# Substitutions in a nanobody against an Alteromonadaceae protein

A tryptophan in a helix near the target's amino terminus offers its broad indole ring to several nanobody residues at once. Leucines and other aromatic residues make up much of the surrounding site, alongside a stretch bearing arginine and aspartate. The target is the putative 30.6 kDa protein in the fumA 3' region, from Alteromonadaceae.

Target sequence: MTYLLNWPWLQRCLAPWLLKRQSPRRKQLFLTFDDGPTPEVTPSLLALLTETGARATFFMLGQQVERYPSLTAQIHAQGHTLANHSFDHAPFHRISHQQKIQQVARTNAVIEAITHRSCRWFRAPQGRWDLRLLLYLARKGMTAVHWSRDSMDFRKWPPERLVQEFDSHPPVNGDIILFHDDDDRCVEALKTLIPRWQAQGFELCALESRS

Starting nanobody: QVQLVESGGGLVQPGGSLRLSCAASGFSDDFSDTLVMGWFRQAPGQGLEAVAAILSIGGSTYYADSVKGRFTISRDNSKNTLYLQMNSLRAEDTAVYYCAANEEVSAENWGDFEYWGQGTLVTVSS

Here is the predicted structure of the unmutated complex.
């Protein structure tokens, strides 16, 4: 059975409400990391980003921010964007709308206590979006952020396989690339990929660093 | 719990008109909670074809090239009903027409619809 549509129409019409890709006019990549911070991975990821001069966006769980506030502050101090990935990654298709907005609000509060600025960016658990959630985020002045490229780092492939997938299907200008920083496989692959992308002329940006 | 029920199909001569209706029930916060709704058709021996769709946020509509200017999708939230007005019908419009709806999208399946009706047959023949 053929799935009915990879509708370019639907993706274009949703673009004002759900950010999937940044402008193709600028040679930029937007690395994003879900589910952190973690003491096992985040420090080595930050070291890599510092060494390469790259900036990134961290879609953090509120419970992880509460557990590791000093690590969260370190991400902020090094110039990366702090973003909201719900409080505890509850599956959004199985909780009420009221529970979803409580997840968003609670996590904003713990992030904002560290940054002293309004959190502008949200990514839903499992990338699940519904109408009421999109309208809620818009009313709060927040941007719903999806991705244009999934790294597939959640699979238990060796880092070399991740590098091969990007070599076979290179990223394009403005790609928002999904990684997870609860596992060090992404860090090992990025040690190779970031210098390659920079040698190709890409600037590696956080969402808030876009002008 | 969600149900979509199509009606309004039948036999019509070429050049004629039909209006299909899709009554929706069982949504948690009524019909306005759907993100996208659409009409699909399947002719004998063919795959499914997207005919028309409407996006709840922003109000954008989609039409297949084969039906542009002849078909109009609309919705009436007070009646929880999606419509397809089909004018200037042709023999190649003969198909079973399905209503479909989503409350959400997922990362894996942007175009997959969660809910489908059982279909209503439209036959365009002289």
């Amino acid at each position: 059975m053929t799935y009915l549509l990879n509708w370019p129409w639907l993706q274009r019409c949703l673009a004002p409400w759900l950010l999937k890709r940044q402008s193709p006019r600028r040679k930029q990549l937007f690395l994003t990391f879900d589910d952190g911070p973690t003491p096992e991975v985040t420090p080595s990821l930050l070291a890599l980003l510092t060494e390469t001069g790259a900036r990134a966006t961290f879609f953090m769980l509120g419970q992880q921010v509460e557990r590791y506030p000093s690590l969260t502050a370190q991400i902020h101090a090094q110039g990366h964007t702090l973003a909201n990935h719900s409080f505890d990654h509850a599956p959004f298709h199985r909780i009420s709308h009221q529970q979803k907005i409580q997840q968003v609000a609670r996590t904003n509060a713990v992030i904002e206590a560290i940054t002293h600025r309004s959190c502008r960016w949200f990514r839903a658990p499992q990338g699940r979006w519904d109408l009421r959630l999109l309208l809620y985020l818009a009313r709060k002045g927040m941007t719903a952020v999806h991705w244009s490229r999934d790294s597939m780092d959640f699979r238990k492939w060796p880092p070399e396989r991740l590098v091969q997938e990007f070599d076979s299907h290179p990223p394009v200008n403005g790609d928002i690339i999904l990684f997870h920083d609860d596992d060090d496989r992404c860090v090992e692959a990025l040690k190779t990929l970031i210098p390659r992308w920079q040698a190709q002329g890409f600037e590696l940006c956080a969402l808030e660093s876009r002008s | 719990q969600v149900q979509l029920v199509e009606s309004g199909g039948g036999l019509v001569q070429p050049g004629g008109s039909l209006r299909l209706s899709c009554a929706a029930s069982g949504f948690s916060d009524d019909f306005s909670d759907t993100l996208v709704m659409g009409w699909f058709r399947q002719a004998p021996g063919q795959g499914l074809e997207a005919v028309a769709a409407i996006l709840s946020i922003g109000g954008s509509t989609y039409y297949a090239d084969s039906v542009k200017g002849r078909f109009t999708i609309s919705r009436d939230n007070s009646k929880n009903t999606l419509y397809l007005q089909m004018n200037s019908l042709r023999a190649e419009d003969t198909a079973v027409y399905y209503c479909a709806a989503n409350e959400e999208v997922s990362a894996e399946n942007w175009g997959d619809f969660e809910y489908w009706g059982q279909g209503t047959l439209v036959t365009v023949s002289s």

All structures and binding outcomes here are a computer model's predictions, not measurements. Numbering runs sequentially along each chain and follows no antibody scheme. Headings name substitutions in the binder's three loops, CDR1 to CDR3. Each candidate is built from and compared with the working design, the best so far.

## Isoleucine in place of Val36, alanine in place of Ser56

The binder's Val36, in CDR1, grazes target Trp9, and its Ser56, in CDR2, grazes target Leu131. The candidate scores far below the starting design and is dropped. It has no reliable modelled pose, and such faint original contacts do not explain why.

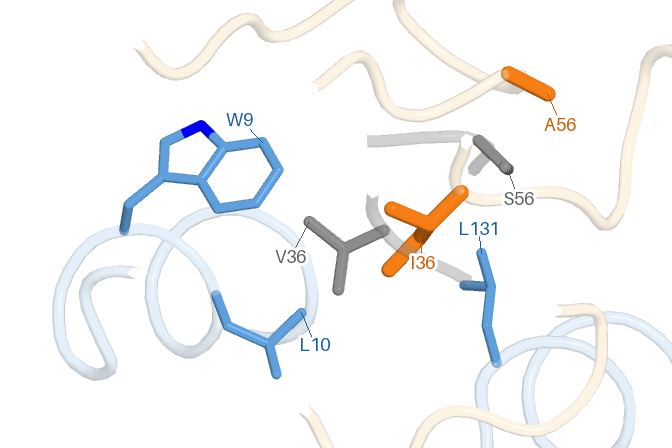
Isoleucine replaces Val36 and alanine Ser56 near target Trp9, Leu10 and Leu131, with old side chains gray, new ones orange and target residues blue. The close-ups each come from a single predicted structure, whose polar contacts are dashed; only those that persist from model to model count as bonds in the text.

## Proline in place of Ile57, serine in place of Thr61, alanine in place of Val105

Binder Ile57 rests against target Trp17, Leu131 and Leu135. Binder Thr61 makes a backbone hydrogen bond to target Trp9, while Val105 in CDR3 pairs backbones with target Trp129 and leans on it. Computed binding goes down sharply, leaving no dependable pose. Proline and alanine may both sacrifice nonpolar contact.

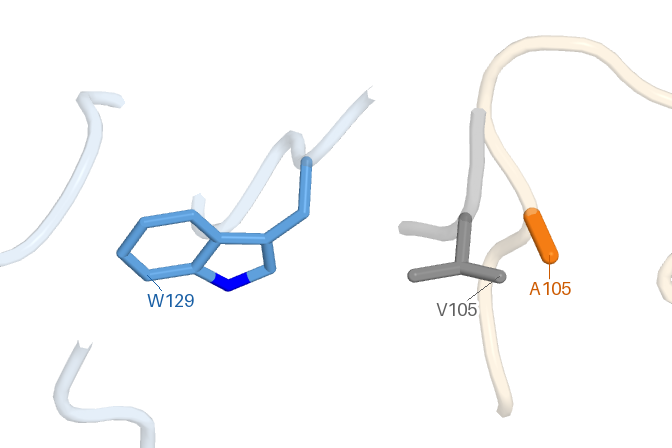
Alanine replaces Val105 beside target Trp129, overlaid on the earlier pose.

## Aspartate in place of Ser32, tyrosine in place of Leu35, aspartate in place of Glu104

In CDR1, Ser32 brushes target Leu131, and Leu35 lies against target Leu131 and Leu134. Binder Glu104 forms a salt bridge with target Arg128. This candidate scores far below the working design and cannot be placed with confidence. Tyrosine may crowd the leucines, or the shorter acid may reach the arginine poorly.

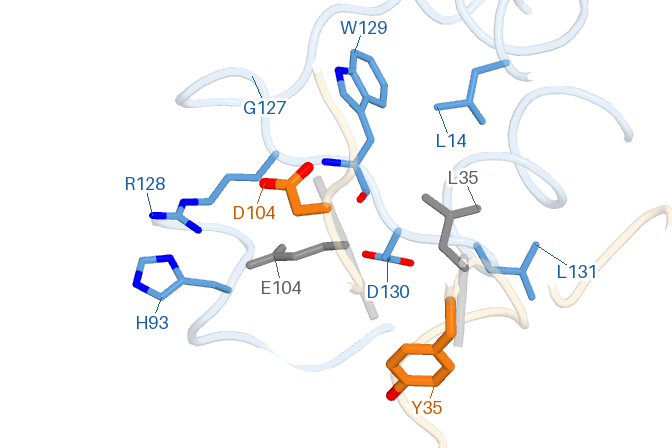
Aspartate replaces Glu104 and tyrosine Leu35 near target Arg128 and Leu131, overlaid on the earlier pose.

## Tyrosine in place of Asp33, methionine in place of Ala53, tyrosine in place of Ser106

Binder Asp33 meets target Arg132, binder Ala53 meets target Trp7 and Trp9, and binder Ser106 skims target Gly127 and Arg128. Computed binding holds about level, so the working design stays. In a shifted pose, methionine contacts the same tryptophans and both tyrosines touch the target only lightly, suggesting that the extra bulk adds little.

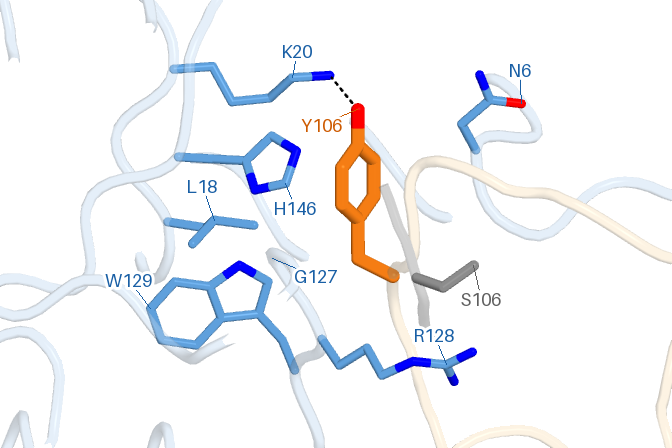
Tyrosine replaces Ser106 near target Gly127, Arg128, Trp129 and His146.

## Methionine in place of Val105, leucine in place of Asp112

Binder Val105 sits against target Trp129, whereas binder Asp112 scarcely reaches target Leu4. Computed binding goes down steeply, and no trustworthy pose emerges. A long, flexible methionine may support the backbone pairing less well than valine, though leucine could share responsibility.

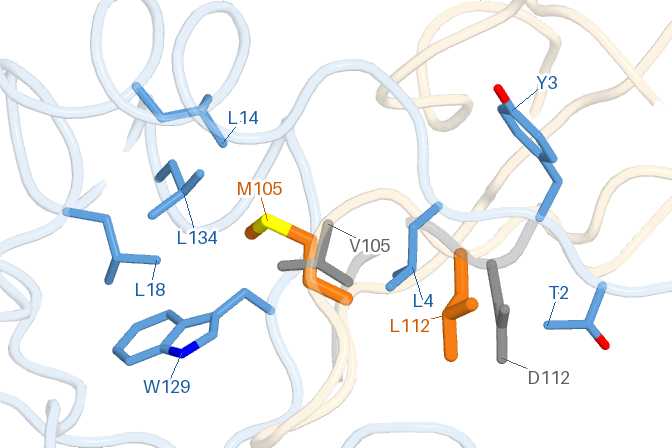
Methionine replaces Val105 and leucine Asp112 near target Trp129 and Leu4.

## Leucine in place of Ala107 and Trp110, tyrosine in place of Asp112

Within CDR3, Ala107 contacts target Trp147, Trp110 spans target Leu10, Leu18 and Lys20, and Asp112 brushes target Leu4. The result scores far below the working design, its placement uncertain. Leucine plausibly covers too little where the indole lay, or takes too much room where alanine fitted.

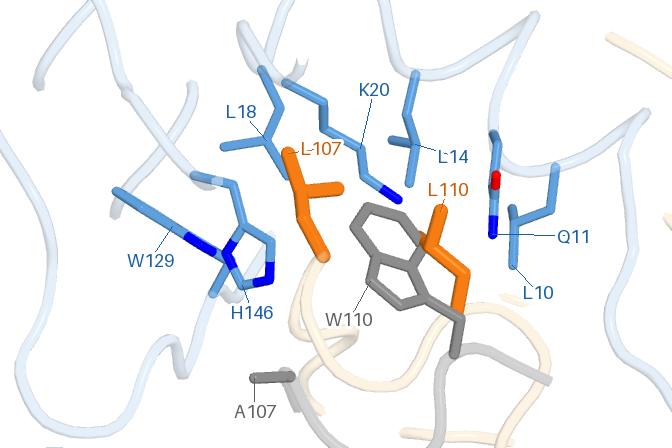
Leucines replace Trp110 and Ala107 near target Leu10, Leu18 and Lys20, overlaid on the earlier pose.

## Valine in place of Ser60, tyrosine in place of Thr61, phenylalanine in place of Val105

Binder Ser60 adjoins target Trp9 and Cys13, and the binder's Thr61 and Val105 hydrogen-bond to target Trp9 and Trp129 respectively. Computed binding goes far down, without a credible pose. Every replacement is larger, so crowding is a possible cause.

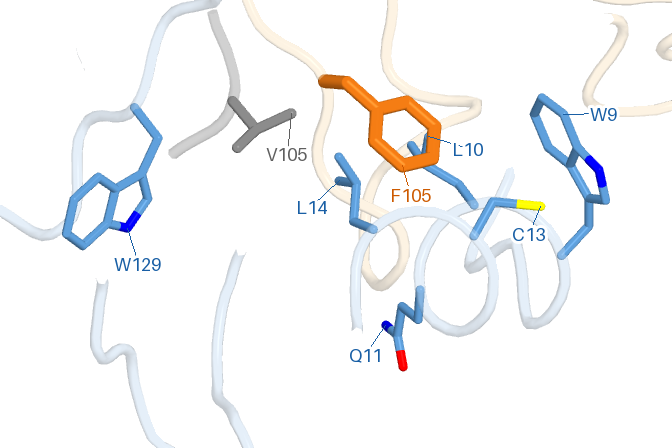
Phenylalanine replaces Val105 near target Leu14 and Trp129, overlaid on the earlier pose.

## Lysine in place of Glu103, isoleucine in place of Gly111

Binder Glu103 lightly touches target Trp129, Asp130 and Leu131, as binder Gly111 does target Leu4 and Leu5. The pair scores below the working design. Lysine remains peripheral, while isoleucine pairs backbones with target Leu5 and contacts target Leu10. CDR2, however, loses contact with target Cys13 and Leu14 through Ser60 and Leu55, which may outweigh the gains.

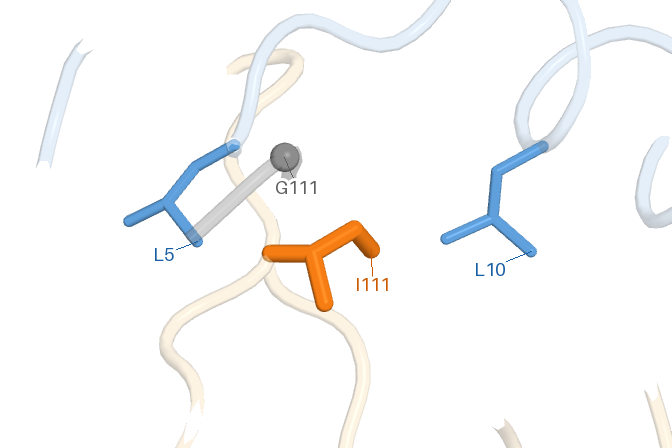
Isoleucine replaces Gly111 beside target Leu5 and Leu10.

## Valine in place of Glu104, isoleucine in place of Phe113

Binder Glu104 bridges to target Arg128 but lies near the like charge of target Asp130. Binder Phe113 rests on target Trp7. Computed binding goes down. Valine contacts target His93 and Arg128, and isoleucine meets target Leu5. Losing the salt bridge and aromatic contact apparently costs more than easing the repulsion returns.

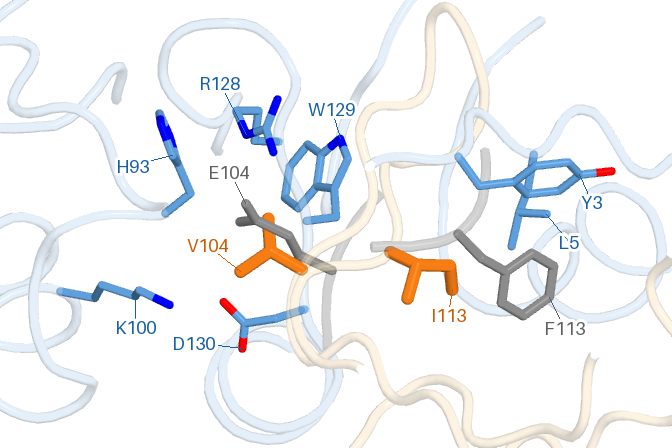
Valine replaces Glu104 and isoleucine Phe113 near target His93, Arg128 and Leu5.

## Asparagine in place of Leu55, aspartate in place of Thr61, glutamate in place of Tyr62

All three CDR2 residues engage target Trp9. Binder Leu55 also covers target Cys13 and Leu14, and binder Tyr62 covers target Trp7. The candidate scores far below the working design and lacks a convincing pose. Polar and charged groups probably shed water reluctantly against so nonpolar a surface.

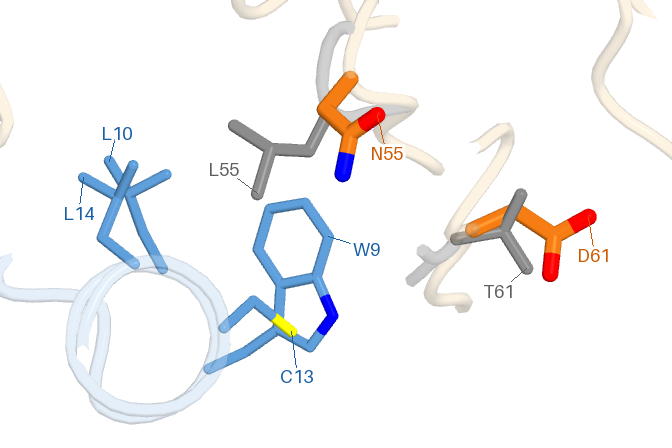
Asparagine replaces Leu55 and aspartate Thr61 near target Trp9, Cys13 and Leu14, overlaid on the earlier pose.

## Isoleucine in place of Val105, tyrosine in place of Asp112

Binder Val105 pairs with target Trp129, and binder Asp112 lies at the fringe of target Leu4. Computed binding goes up, and both substitutions enter the working design. Isoleucine keeps the backbone bond and reaches target Leu5, while tyrosine skims target Thr2, Tyr3 and Leu4. Retaining valine's branching with an extra carbon may help, although the tyrosine's share is unknown.

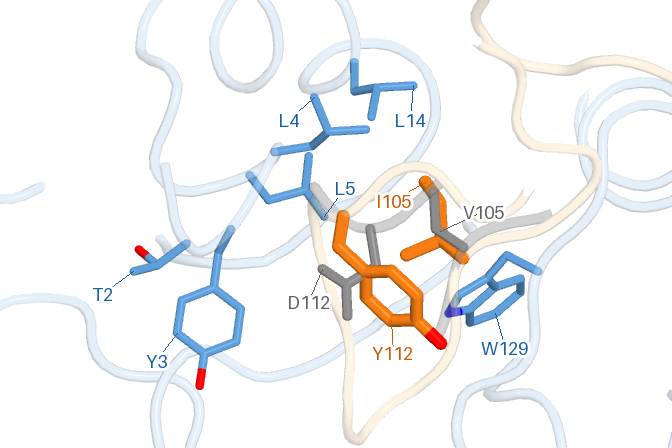
Isoleucine replaces Val105 and tyrosine Asp112 near target Leu4, Leu5 and Trp129.

## Tryptophan in place of Leu55 and Tyr112

Binder Leu55 nestles against target Trp9, Cys13 and Leu14, while binder Tyr112 only brushes the target's amino terminus. Against the new working design, computed binding goes down heavily. No pose is secure, but an indole may be too large for the leucine's place against the helix.

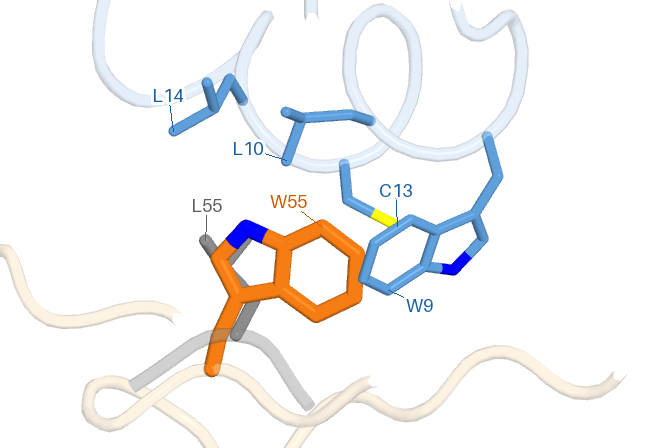
Tryptophan replaces Leu55 near target Trp9, Cys13 and Leu14, overlaid on the earlier pose.

## Alanine in place of Ser32, isoleucine in place of Thr34 and Val36

In CDR1, Ser32 and Thr34 graze target Leu131, and Val36 now has no persistent contact. This candidate scores above the working design and succeeds it. Binder Ile36 reaches target Trp9 and Leu10, the other replacements contribute little direct contact, and the framework gains contact with target Tyr3. Fuller nonpolar packing is a likely reason, though no substitution is isolated.

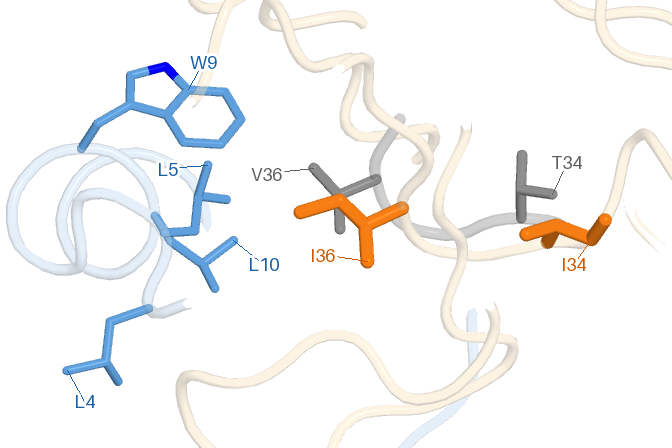
Isoleucines replace Val36 and Thr34, with target Trp9 and Leu10 shown.

## Glycine in place of Asp30, methionine in place of Thr61, serine in place of Asn102

Of these binder residues, only Thr61 has a lasting contact, its backbone hydrogen bond to target Trp9. Computed binding goes up, and all three substitutions carry forward. Methionine merely grazes that tryptophan, and glycine and serine make no stable contact. Framework Ala50 regains target Trp7, but the contacts leave the improvement largely unexplained.

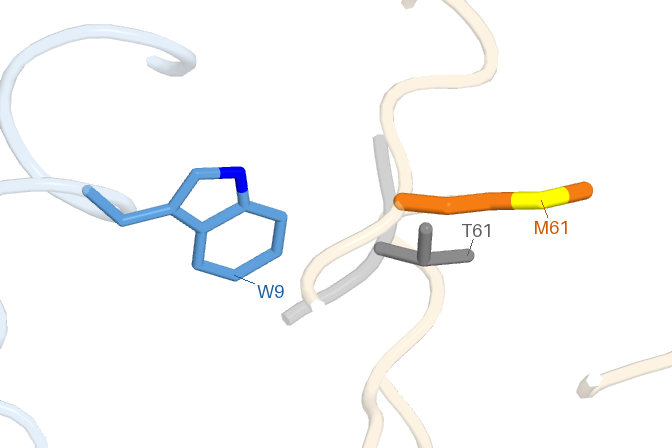
Methionine replaces Thr61 beside target Trp9.

## Leucine in place of Ile36, alanine in place of Ser56, glutamate in place of Tyr112

Binder Ile36 contacts target Trp9 and Leu10. By now binder Ser56 rests on target Leu131, and binder Tyr112 on target Thr2 and Leu4. The candidate scores about level with the working design and is not adopted. All these contacts survive except that with target Leu4, suggesting some tolerance here.

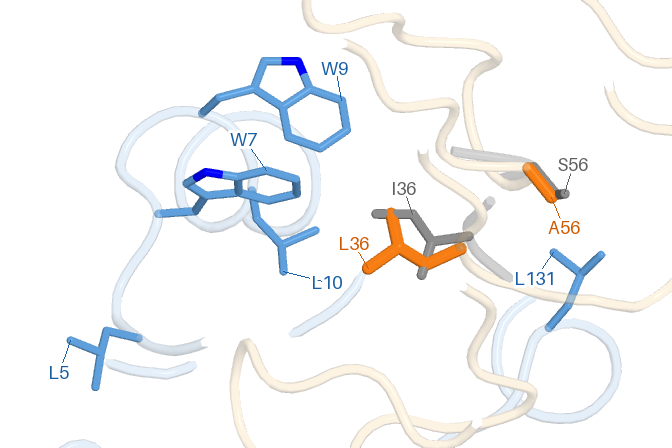
Leucine replaces Ile36 and alanine Ser56 near target Trp9, Leu10 and Leu131.

## Leucine in place of Asp33, valine in place of Ile34, threonine in place of Met61

Binder Asp33 now forms a salt bridge with target Arg132, while the binder's Ile34 and Met61 graze target Leu131 and Trp9 respectively. Computed binding goes down. Threonine restores its hydrogen bond and leucine touches target Leu131 and Arg132, but the charge pair disappears and CDR2 loses contacts with the neighbouring target leucines. Either loss could contribute.

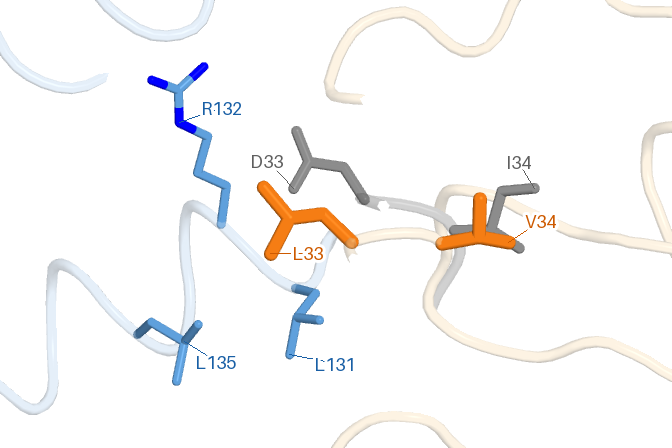
Leucine replaces Asp33 and valine Ile34 near target Leu131, Arg132 and Leu135.

## Tyrosine in place of Ile34, methionine in place of Gly111

Binder Ile34 hardly meets target Leu131, and binder Gly111 now pairs backbones with target Leu5. The candidate scores far below the working design. Tyrosine reaches target Arg132 and Leu135, and methionine keeps the pairing while adding target Trp7 and Leu10. Yet binder Asp33 loses its salt bridge and binder Leu35 leaves target Leu131, so the added bulk may displace more useful interactions.

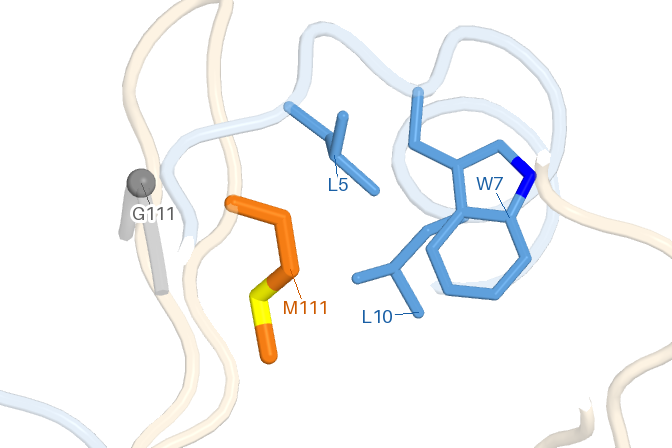
Methionine replaces Gly111 near target Leu5, Trp7 and Leu10, with the old binder overlaid on the new pose.

## Leucine in place of Ser56, threonine in place of Ile105

Binder Ser56 adjoins target Leu131, and binder Ile105 contacts target Leu14 while pairing with target Trp129. Computed binding goes down greatly, and the pose is unresolved. Threonine keeps the branching but may bury a hydroxyl unfavorably, and leucine may overfill the serine's space.

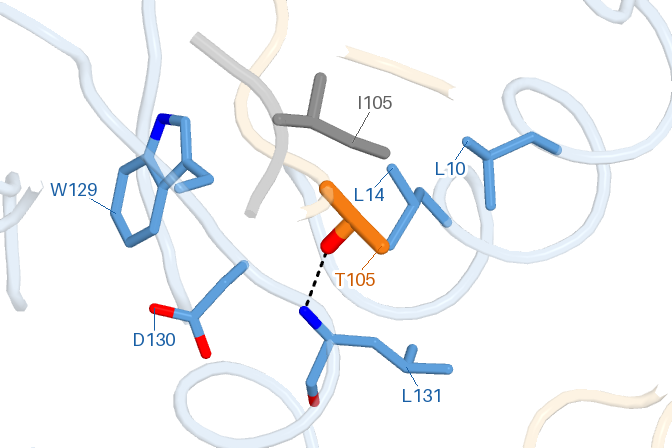
Threonine replaces Ile105 near target Leu14 and Trp129.

## The final design and the target's preferences

The best design is the candidate that introduces Gly30, Met61 and Ser102, inheriting Ala32, Ile34, Ile36, Ile105 and Tyr112. It scores far above the start, with a confidently predicted interface.

Final sequence: QVQLVESGGGLVQPGGSLRLSCAASGFSDGFADILIMGWFRQAPGQGLEAVAAILSIGGSMYYADSVKGRFTISRDNSKNTLYLQMNSLRAEDTAVYYCAASEEISAENWGYFEYWGQGTLVTVSS

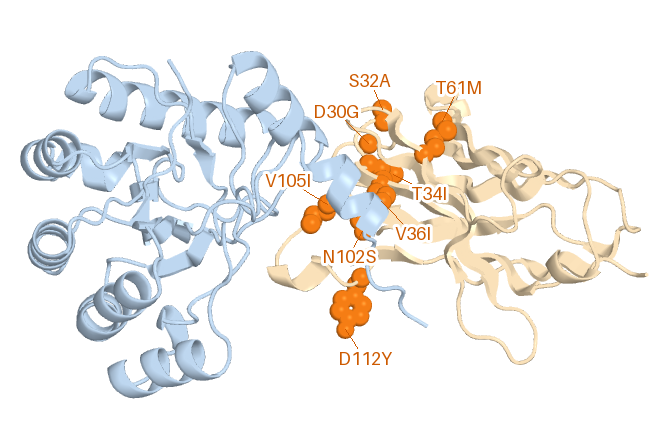
The final complex shows the target in pale blue, the binder in pale orange and side chains that differ from the start as orange spheres.

The predictions favor nonpolar cover for the target's tryptophans and leucines, although combined substitutions make each positional preference an inference. Around target Trp9, that means medium aliphatic residues at binder positions 36 and 55, with aromatic Tyr62. Binder Leu35 and Ile57 cover target Leu131, and the broad ring of binder Trp110 spans target Leu14, Leu18 and Lys20. Binder position 105 appears to suit isoleucine or valine, branched near a backbone that pairs with target Trp129.

The predictions also favor acids at binder positions 33 and 104, facing target Arg132 and Arg128, and small residues at binder positions 56, 60, 107 and 111. They argue against polar or oversized replacements at binder positions 55 and 105, and against bulk that gains new contacts at the expense of existing packing or salt bridges.